# Side-chain replacements in an antibody Fv against a CHCH domain-containing protein

The target is a CHCH domain-containing protein from Mesangiospermae, or possibly one domain of it: MGNTVDAAGNPIPTSAVLMAASKHIATRCRDENVAFLKCKKDDPNPEKCLDKGHQVTRCVLSLLKDLHQRCTKEMDAYAGCMYYHTNEFELCRKEQKEFEKACPL

The starting Fv, with its heavy and light chains each numbered sequentially: VH: QVQLVESGPALVKPTQTLTLTCSFSGFSASDKLFQVSWIRQPPGKALEWLALIHVRDKKIYSSSLKTRLTISKDTSKSQVVLTMTNMDPVDTATYYCARDYVDKKRYYFGFGLWGRGTLVTVSS VL: QPVLTQPPSASGTPGQRVTISCSGSSSNIGSLSVSWYQQVPGTAPKLLIYGSSNRASGVPDRFSGSKSATSASLAISGLQSEDEADYYCAAGDDIIIGVEVFGGGTKLTVL

Every structure and binding outcome here is a computer prediction, and none has been measured.

## Isoleucine in place of heavy Tyr107, phenylalanine in place of heavy His54

Heavy His54 rests against target His85 and hydrogen-bonds to it. Heavy Tyr107 covers target Gly80, Cys81, Tyr84 and His85 and hydrogen-bonds to Glu95. A quick check on these two nonpolar replacements: gain, loss, or wash?

A large predicted loss. The variant cannot be placed reliably on the target, so its contacts are unknown. Neither new side chain can form the old hydrogen bonds, a plausible cause, though either replacement could be responsible.

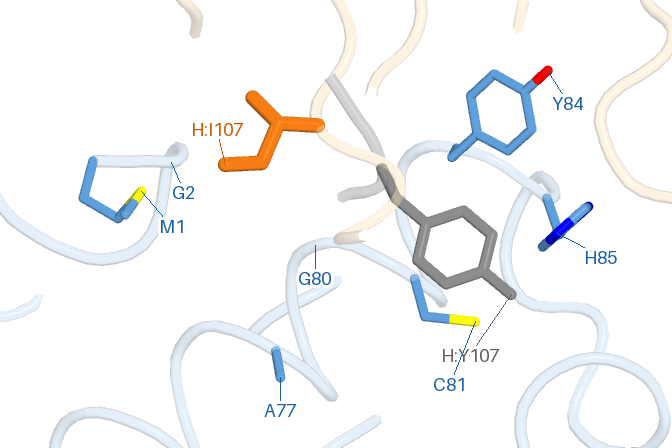
Isoleucine (orange) in place of heavy Tyr107 (gray), with target Gly80, Cys81, Tyr84 and His85 in blue. These views use one predicted model apiece and draw its polar contacts as dashes; only those that persist from model to model count as bonds in the text.

## Isoleucine in place of light Gly92

Light Gly92, in CDR-L3, only grazes target Tyr83. Does the isoleucine variant enhance binding?

No, predicted binding falls sharply, and no trustworthy bound arrangement emerges. A branched side chain may not fit here, or the loop may need a backbone shape that glycine adopts more easily.

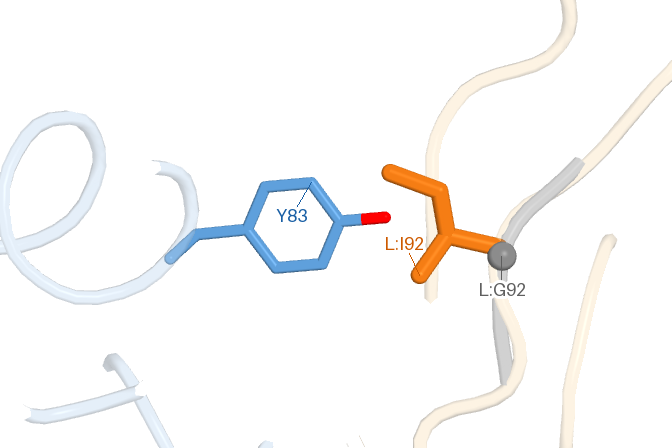
Isoleucine in place of light Gly92, overlaid on the earlier design's pose, beside target Tyr83.

## Histidine in place of heavy Phe34, lysine in place of heavy Tyr107

Heavy Phe34 brushes target Tyr84, while heavy Tyr107, in CDR-H3, lies along the target helix from Gly80 to His85. Can you tell me if histidine and lysine here compromise binding?

Yes, predicted binding is badly compromised, leaving the interface uncertain. Lysine could in principle pair with target Glu95, but it lacks a broad ring to cover the helix. Losing heavy Phe34 might also unsettle CDR-H1.

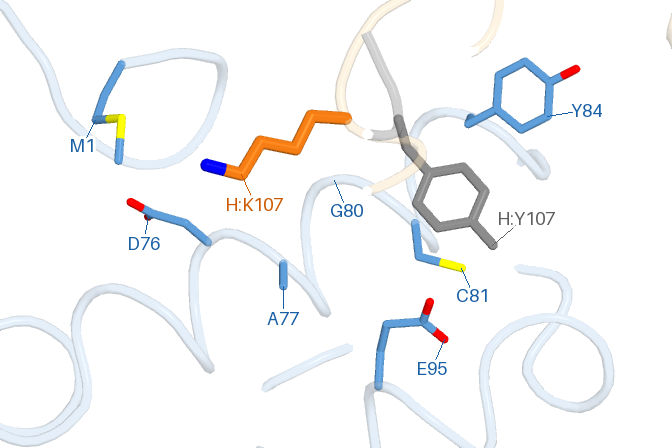
Lysine in place of heavy Tyr107, with target Gly80, Cys81, Tyr84 and Glu95.

## Threonine in place of heavy Lys58, tyrosine in place of light Ser31

Heavy Lys58, in CDR-H2, hydrogen-bonds to the backbone and side chain of target Thr86 and forms a salt bridge with Glu88. Light Ser31 skims target Asn3, Ile12 and Thr14. Is this pair of replacements a gain, a loss, or a wash?

A large computed loss, with no dependable placement. Threonine has neither lysine's reach nor its charge, which probably loosens the hold on that target loop. Crowding by the new tyrosine is also possible.

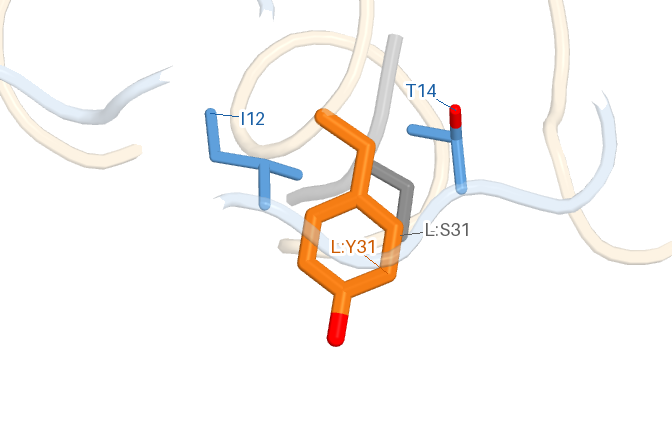
Tyrosine in place of light Ser31, near target Ile12 and Thr14.

## Glycine in place of light Ser31

Now light Ser31, with its faint contacts to target Asn3, Ile12 and Thr14, changes alone. Does the glycine variant enhance binding?

No, predicted binding is about the same, and the starting design remains the incumbent. Glycine makes a backbone-to-backbone hydrogen bond with target Asn3. Heavy Arg106 gains a salt bridge to target Glu95, while heavy Tyr107 leaves target His85. The serine side chain appears dispensable.

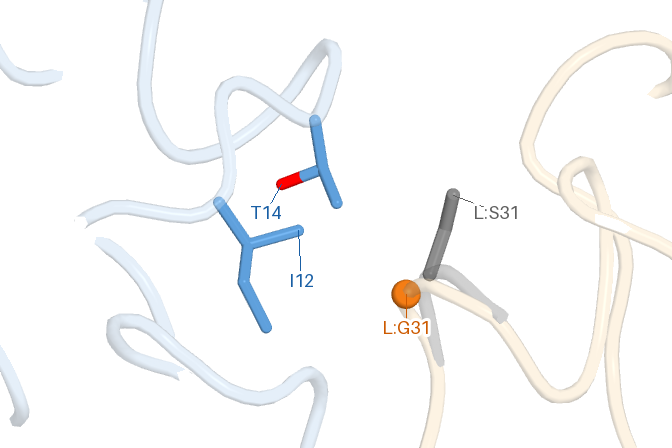
Glycine in place of light Ser31, near target Ile12 and Thr14.

## Arginine in place of heavy Tyr107, threonine in place of light Leu32

Heavy Tyr107 spans the target helix and reaches Glu95, and light Leu32 leans on target Tyr83. Would you say these more polar replacements compromise binding?

Yes, severely, in the prediction, and the complex is too uncertain to read. Both replacements give up hydrophobic surface facing the same helix, which may explain the drop.

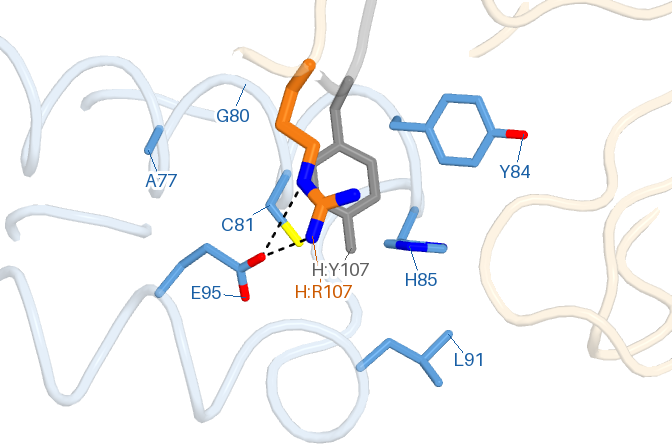
Arginine in place of heavy Tyr107, with target Gly80, Cys81, Tyr84, His85 and Glu95.

## Valine in place of light Leu32, alanine in place of light Ser33

In CDR-L1, light Leu32 meets target Tyr83, and light Ser33 just reaches target Asn3. What of trimming both: gain, loss, or wash?

A predicted wash, so neither is kept. Valine still meets Tyr83, and alanine lightly contacts target Met1, Gly2 and Asn3. Hydrogen bonds appear from heavy Gln35 to the target Tyr84 backbone and from light Lys67 to target Asn3. A smaller hydrophobic side chain seems sufficient beside Tyr83.

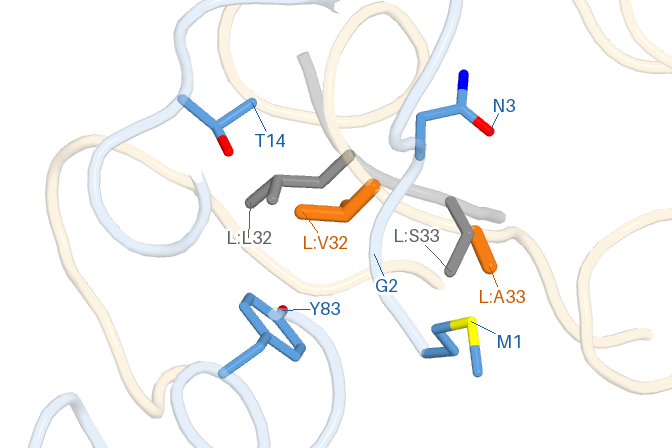
Valine in place of light Leu32 and alanine in place of light Ser33, with target Met1, Gly2, Asn3 and Tyr83.

## Tyrosine in place of heavy Leu33, alanine in place of light Ser31

Heavy Leu33, in CDR-H1, presses against target Tyr84 and hydrogen-bonds to it through its own backbone. Light Ser31 skirts target Asn3, Ile12 and Thr14. Does this variant enhance binding?

Yes, it enhances predicted binding and becomes the incumbent. Both new residues keep their predecessors' contacts. Heavy Gln35 gains a hydrogen bond to the Tyr84 backbone, while heavy Tyr107 draws away from target Tyr84 and His85. The larger ring may settle CDR-H1, but the contacts do not clearly explain the gain, and neither replacement can be credited alone.

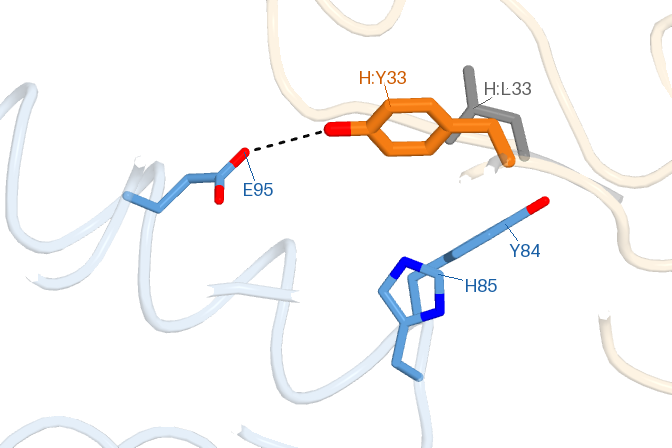
Tyrosine in place of heavy Leu33, with target Tyr84, His85 and Glu95.

## Glycine in place of light Ala31, tryptophan in place of light Gly98

Light Ala31 has marginal contact with target Asn3, Ile12 and Thr14, as light Gly98 does with target Thr86. Can you tell me if these replacements compromise binding?

Yes, predicted binding is far weaker. The new glycine stays peripheral, while tryptophan settles against target Tyr83 and Thr86, and light Ile97 loses Thr86. Since glycine was tolerated at light position 31 earlier, the likelier culprit is the bulky tryptophan displacing its neighbor.

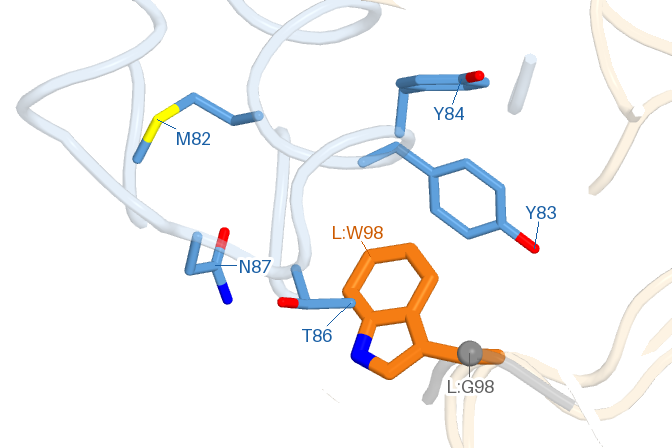
Tryptophan in place of light Gly98, with target Tyr83, Thr86 and Asn87.

## Lysine in place of both heavy Tyr108 and light Asp94

Heavy Tyr108 lies against target Met1 and hydrogen-bonds to the Gly2 backbone. Light Asp94 contacts target Thr14 and hydrogen-bonds to the backbone and side chain of Ser15. Two lysines: gain, loss, or wash?

A modelled loss. Heavy Lys108 bonds to target Asn3 instead, and light Lys94 keeps Thr14 but loses Ser15, probably because lysine cannot accept hydrogen bonds as aspartate does. Despite some new packing elsewhere, the salt bridges from heavy Lys32 to target Glu95 and from heavy Arg56 to target Glu90 also disappear.

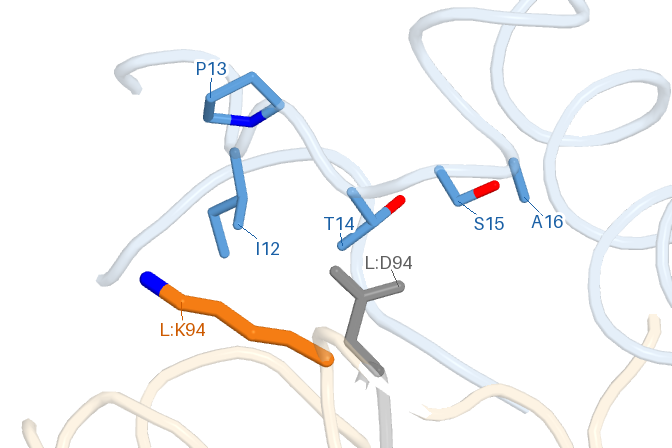
Lysine in place of light Asp94, with the target stretch from Ile12 to Ala16.

## Valine in place of both heavy Tyr107 and light Asp93

In the incumbent, heavy Tyr107 rests on target Ala77 and Glu95, and light Asp93 scarcely reaches target Tyr83. Does the double valine variant enhance binding?

No, it greatly reduces predicted binding, and its position on the target is unresolved. Valine is probably too short to stand in for the ring, although the light-chain replacement could contribute.

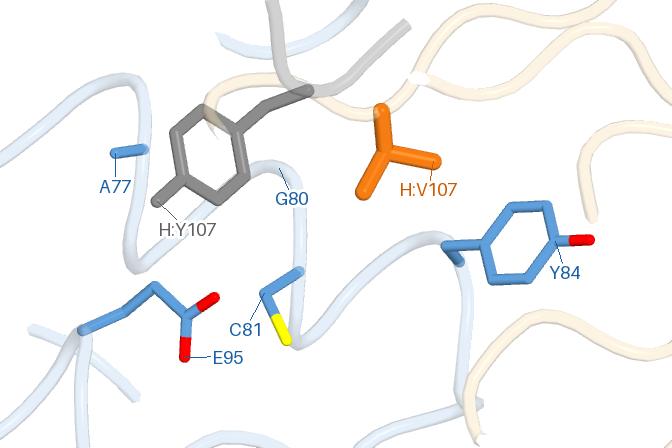
Valine in place of heavy Tyr107, with target Ala77, Gly80, Cys81, Tyr84 and Glu95.

## Phenylalanine in place of heavy Gln35

Heavy Gln35 sits against target Tyr84 and hydrogen-bonds to its backbone. Do you think phenylalanine compromises binding?

Yes, computed binding is weaker. The ring contacts target Tyr84 and His85 but cannot make that hydrogen bond. Heavy Tyr33 loses its hold on Tyr84, although heavy Tyr107 returns to it. The site seems to prefer a hydrogen-bond donor to another ring.

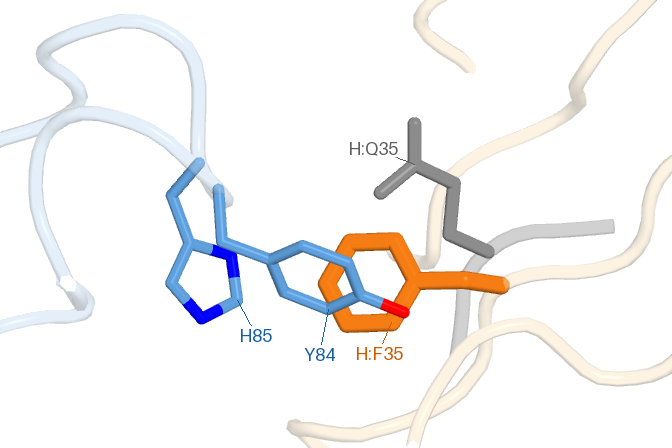
Phenylalanine in place of heavy Gln35, with target Tyr84 and His85.

## Glutamate in place of heavy Lys32

Heavy Lys32 contacts target His85, hydrogen-bonds to the Leu91 backbone and forms a salt bridge with Glu95. A quick check on reversing its charge: gain, loss, or wash?

A predicted loss. Those contacts vanish, and the new glutamate sits close to target Glu95. Trading attraction for repulsion is the likely reason, and no second replacement clouds the comparison.

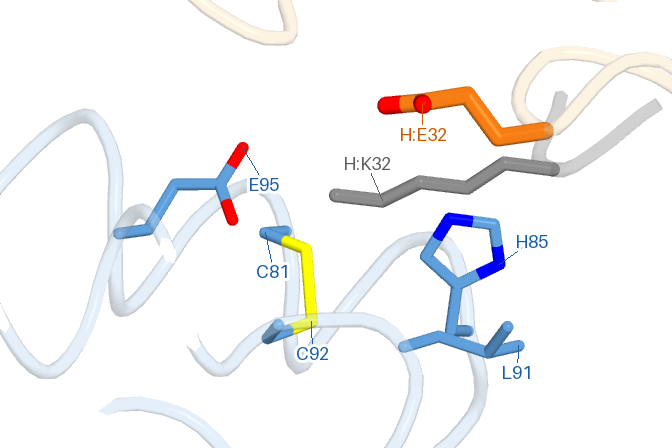
Glutamate in place of heavy Lys32, with target His85, Leu91 and Glu95.

## Aspartate in place of heavy Ser30, asparagine in place of heavy His54

Heavy Ser30 has no lasting contact with the target, while heavy His54 touches and hydrogen-bonds to target His85. Does this variant enhance binding?

Yes, predicted binding improves, and both replacements join the incumbent. Heavy Asp30 still has no steady partner, while heavy Asn54 hydrogen-bonds to target Glu88. Heavy Arg56 now rests against target Glu90 and heavy Tyr107 against Tyr84, though heavy Gln35 loses its hydrogen bond. A compact donor may suit this acidic patch, but an indirect effect of the aspartate cannot be excluded.

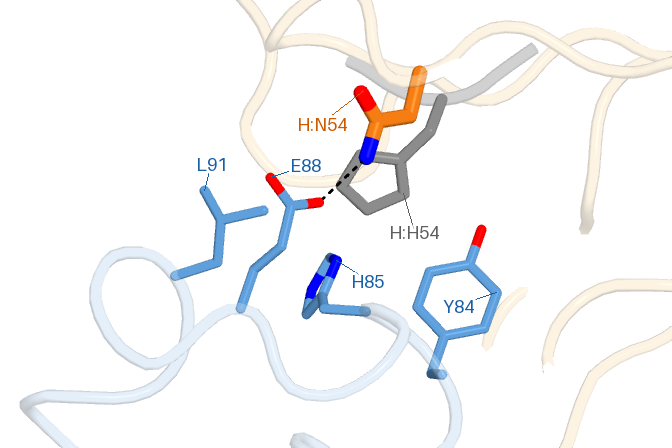
Asparagine in place of heavy His54, with target Tyr84, His85, Glu88 and Leu91.

## Glycine in place of both heavy Tyr33 and heavy Asn54

Heavy Tyr33 leans on target Tyr84, and heavy Asn54 bonds to target Glu88. Can you tell me if removing both side chains compromises binding?

Yes, modelled binding declines. Heavy Gly33 offers Tyr84 only a backbone hydrogen bond, and heavy Gly54 makes no consistent contact. Heavy Lys58 trades its hydrogen bonds to target Thr86 for one to the Tyr84 backbone. Lost contacts and floppier loops could both contribute.

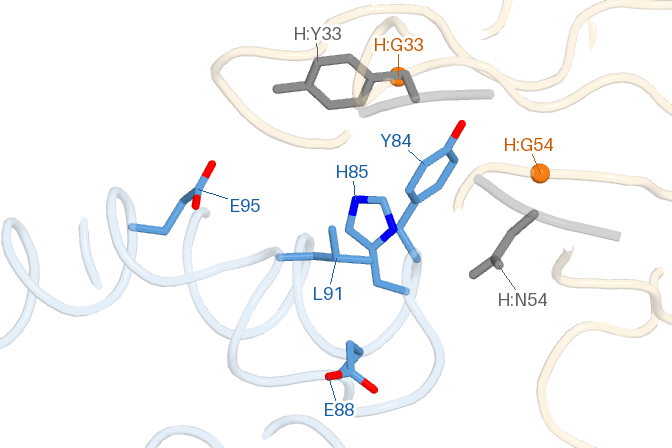
Glycine in place of heavy Tyr33 and heavy Asn54, with target Tyr84, His85 and Glu88.

## Asparagine in place of heavy Tyr107, tyrosine in place of light Leu32

Heavy Tyr107 now covers target Gly80, Cys81 and Tyr84 and hydrogen-bonds to Glu95. Light Leu32 still meets target Tyr83. One ring removed and another added: gain, loss, or wash?

A loss, by the prediction. Asparagine keeps Gly80 and Cys81 but falls short of Tyr84 and Glu95. Light Tyr32 retains Tyr83 and adds target Gly2 and Thr14, yet these extra contacts apparently do not compensate.

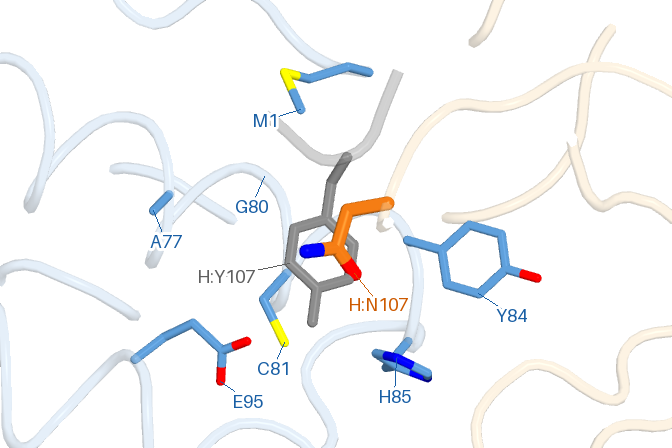
Asparagine in place of heavy Tyr107, with target Gly80, Cys81, Tyr84 and Glu95.

## Arginine in place of heavy Gln35

In the incumbent, heavy Gln35 touches target Tyr84 without hydrogen-bonding to it. Does the arginine variant enhance binding?

Yes, it enhances predicted binding and becomes the incumbent. Arginine keeps the contact and restores the hydrogen bond to the Tyr84 backbone. Heavy Ile60 also meets target Thr86, and heavy Tyr108 meets target Met1. A long side chain tipped with donors probably supplies both packing and bonding, where phenylalanine offered packing alone.

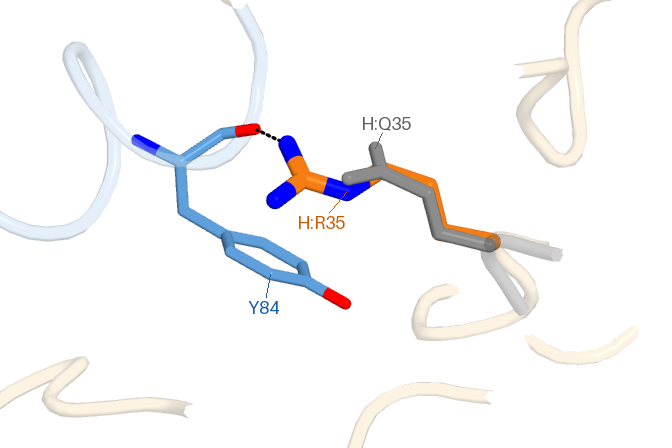
Arginine in place of heavy Gln35, beside target Tyr84.

## Asparagine in place of light Asp93

Light Asp93 makes only glancing contact with target Tyr83. Would you say its neutral counterpart compromises binding?

No, predicted binding is essentially intact, and the incumbent stays. Asparagine grazes Tyr83 in the same way. Light Leu32 picks up target Gly2, while light Asp94 loses its bond to the target Ser15 backbone. The charge at light position 93 seems to matter little.

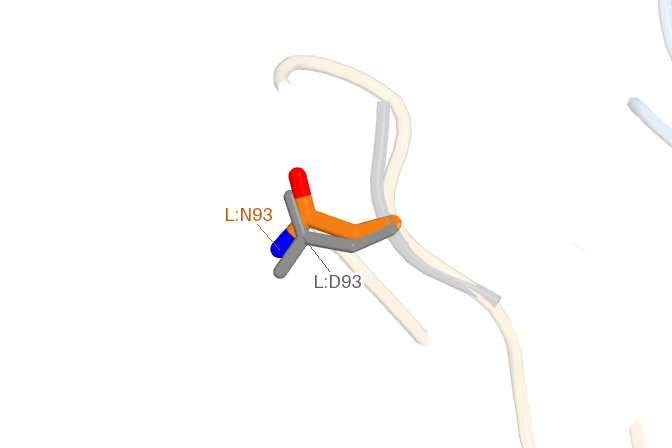
Asparagine in place of light Asp93, with no target residue near enough to be drawn.

## The final design and what the target favors

The best design is the variant that introduces heavy Arg35. It also carries heavy Asp30, Tyr33 and Asn54 and light Ala31. It is predicted to bind far better than the start, and its interface is modelled with confidence.

Its sequence: VH: QVQLVESGPALVKPTQTLTLTCSFSGFSADDKYFRVSWIRQPPGKALEWLALINVRDKKIYSSSLKTRLTISKDTSKSQVVLTMTNMDPVDTATYYCARDYVDKKRYYFGFGLWGRGTLVTVSS VL: QPVLTQPPSASGTPGQRVTISCSGSSSNIGALSVSWYQQVPGTAPKLLIYGSSNRASGVPDRFSGSKSATSASLAISGLQSEDEADYYCAAGDDIIIGVEVFGGGTKLTVL

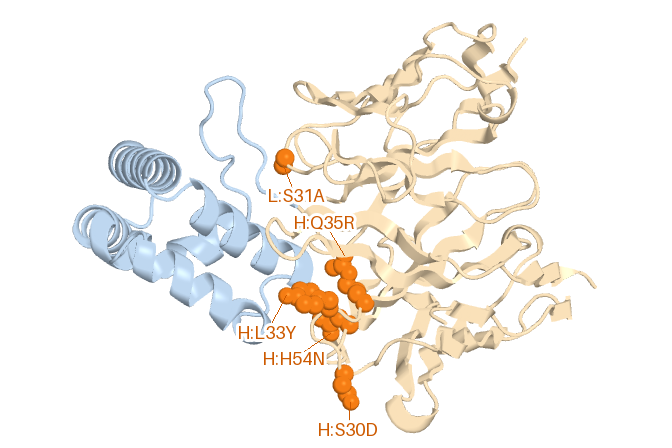
The whole final complex, with the target pale blue, the binder pale orange and the side chains that differ from the start as orange spheres.

What, then, does this target want? The predictions favor a binder that surrounds target Tyr83 and Tyr84. Heavy Tyr33, Arg35, Asp100, Val102, Tyr107 and Phe109 gather around Tyr84, while heavy Phe109 and light Leu32 and Ile97 give Tyr83 hydrophobic partners. A long hydrogen-bond donor at heavy position 35 is the only improvement traced to a single replacement. Tyrosine looks worth keeping at heavy position 107, since every variant without it fares worse, although each also carries a second replacement.

Around target Glu88, Glu90 and Glu95, the predictions favor positive side chains at heavy positions 32, 56 and 58, with the most direct evidence at 32, and a small polar donor at heavy 54. Near target Ser15, they favor an acceptor such as light Asp94. Small residues are tolerated at light 31 and 33, as are valine at light 32 and asparagine at light 93.

The predictions argue against negative charge facing target Glu95, phenylalanine at heavy 35, stripping heavy 33 and 54 to glycine together, and bulk in place of light Gly92 or, probably, light Gly98. Added contacts seem to count for little when they come at the cost of the existing hold on the target's tyrosines and the acidic patch beside them.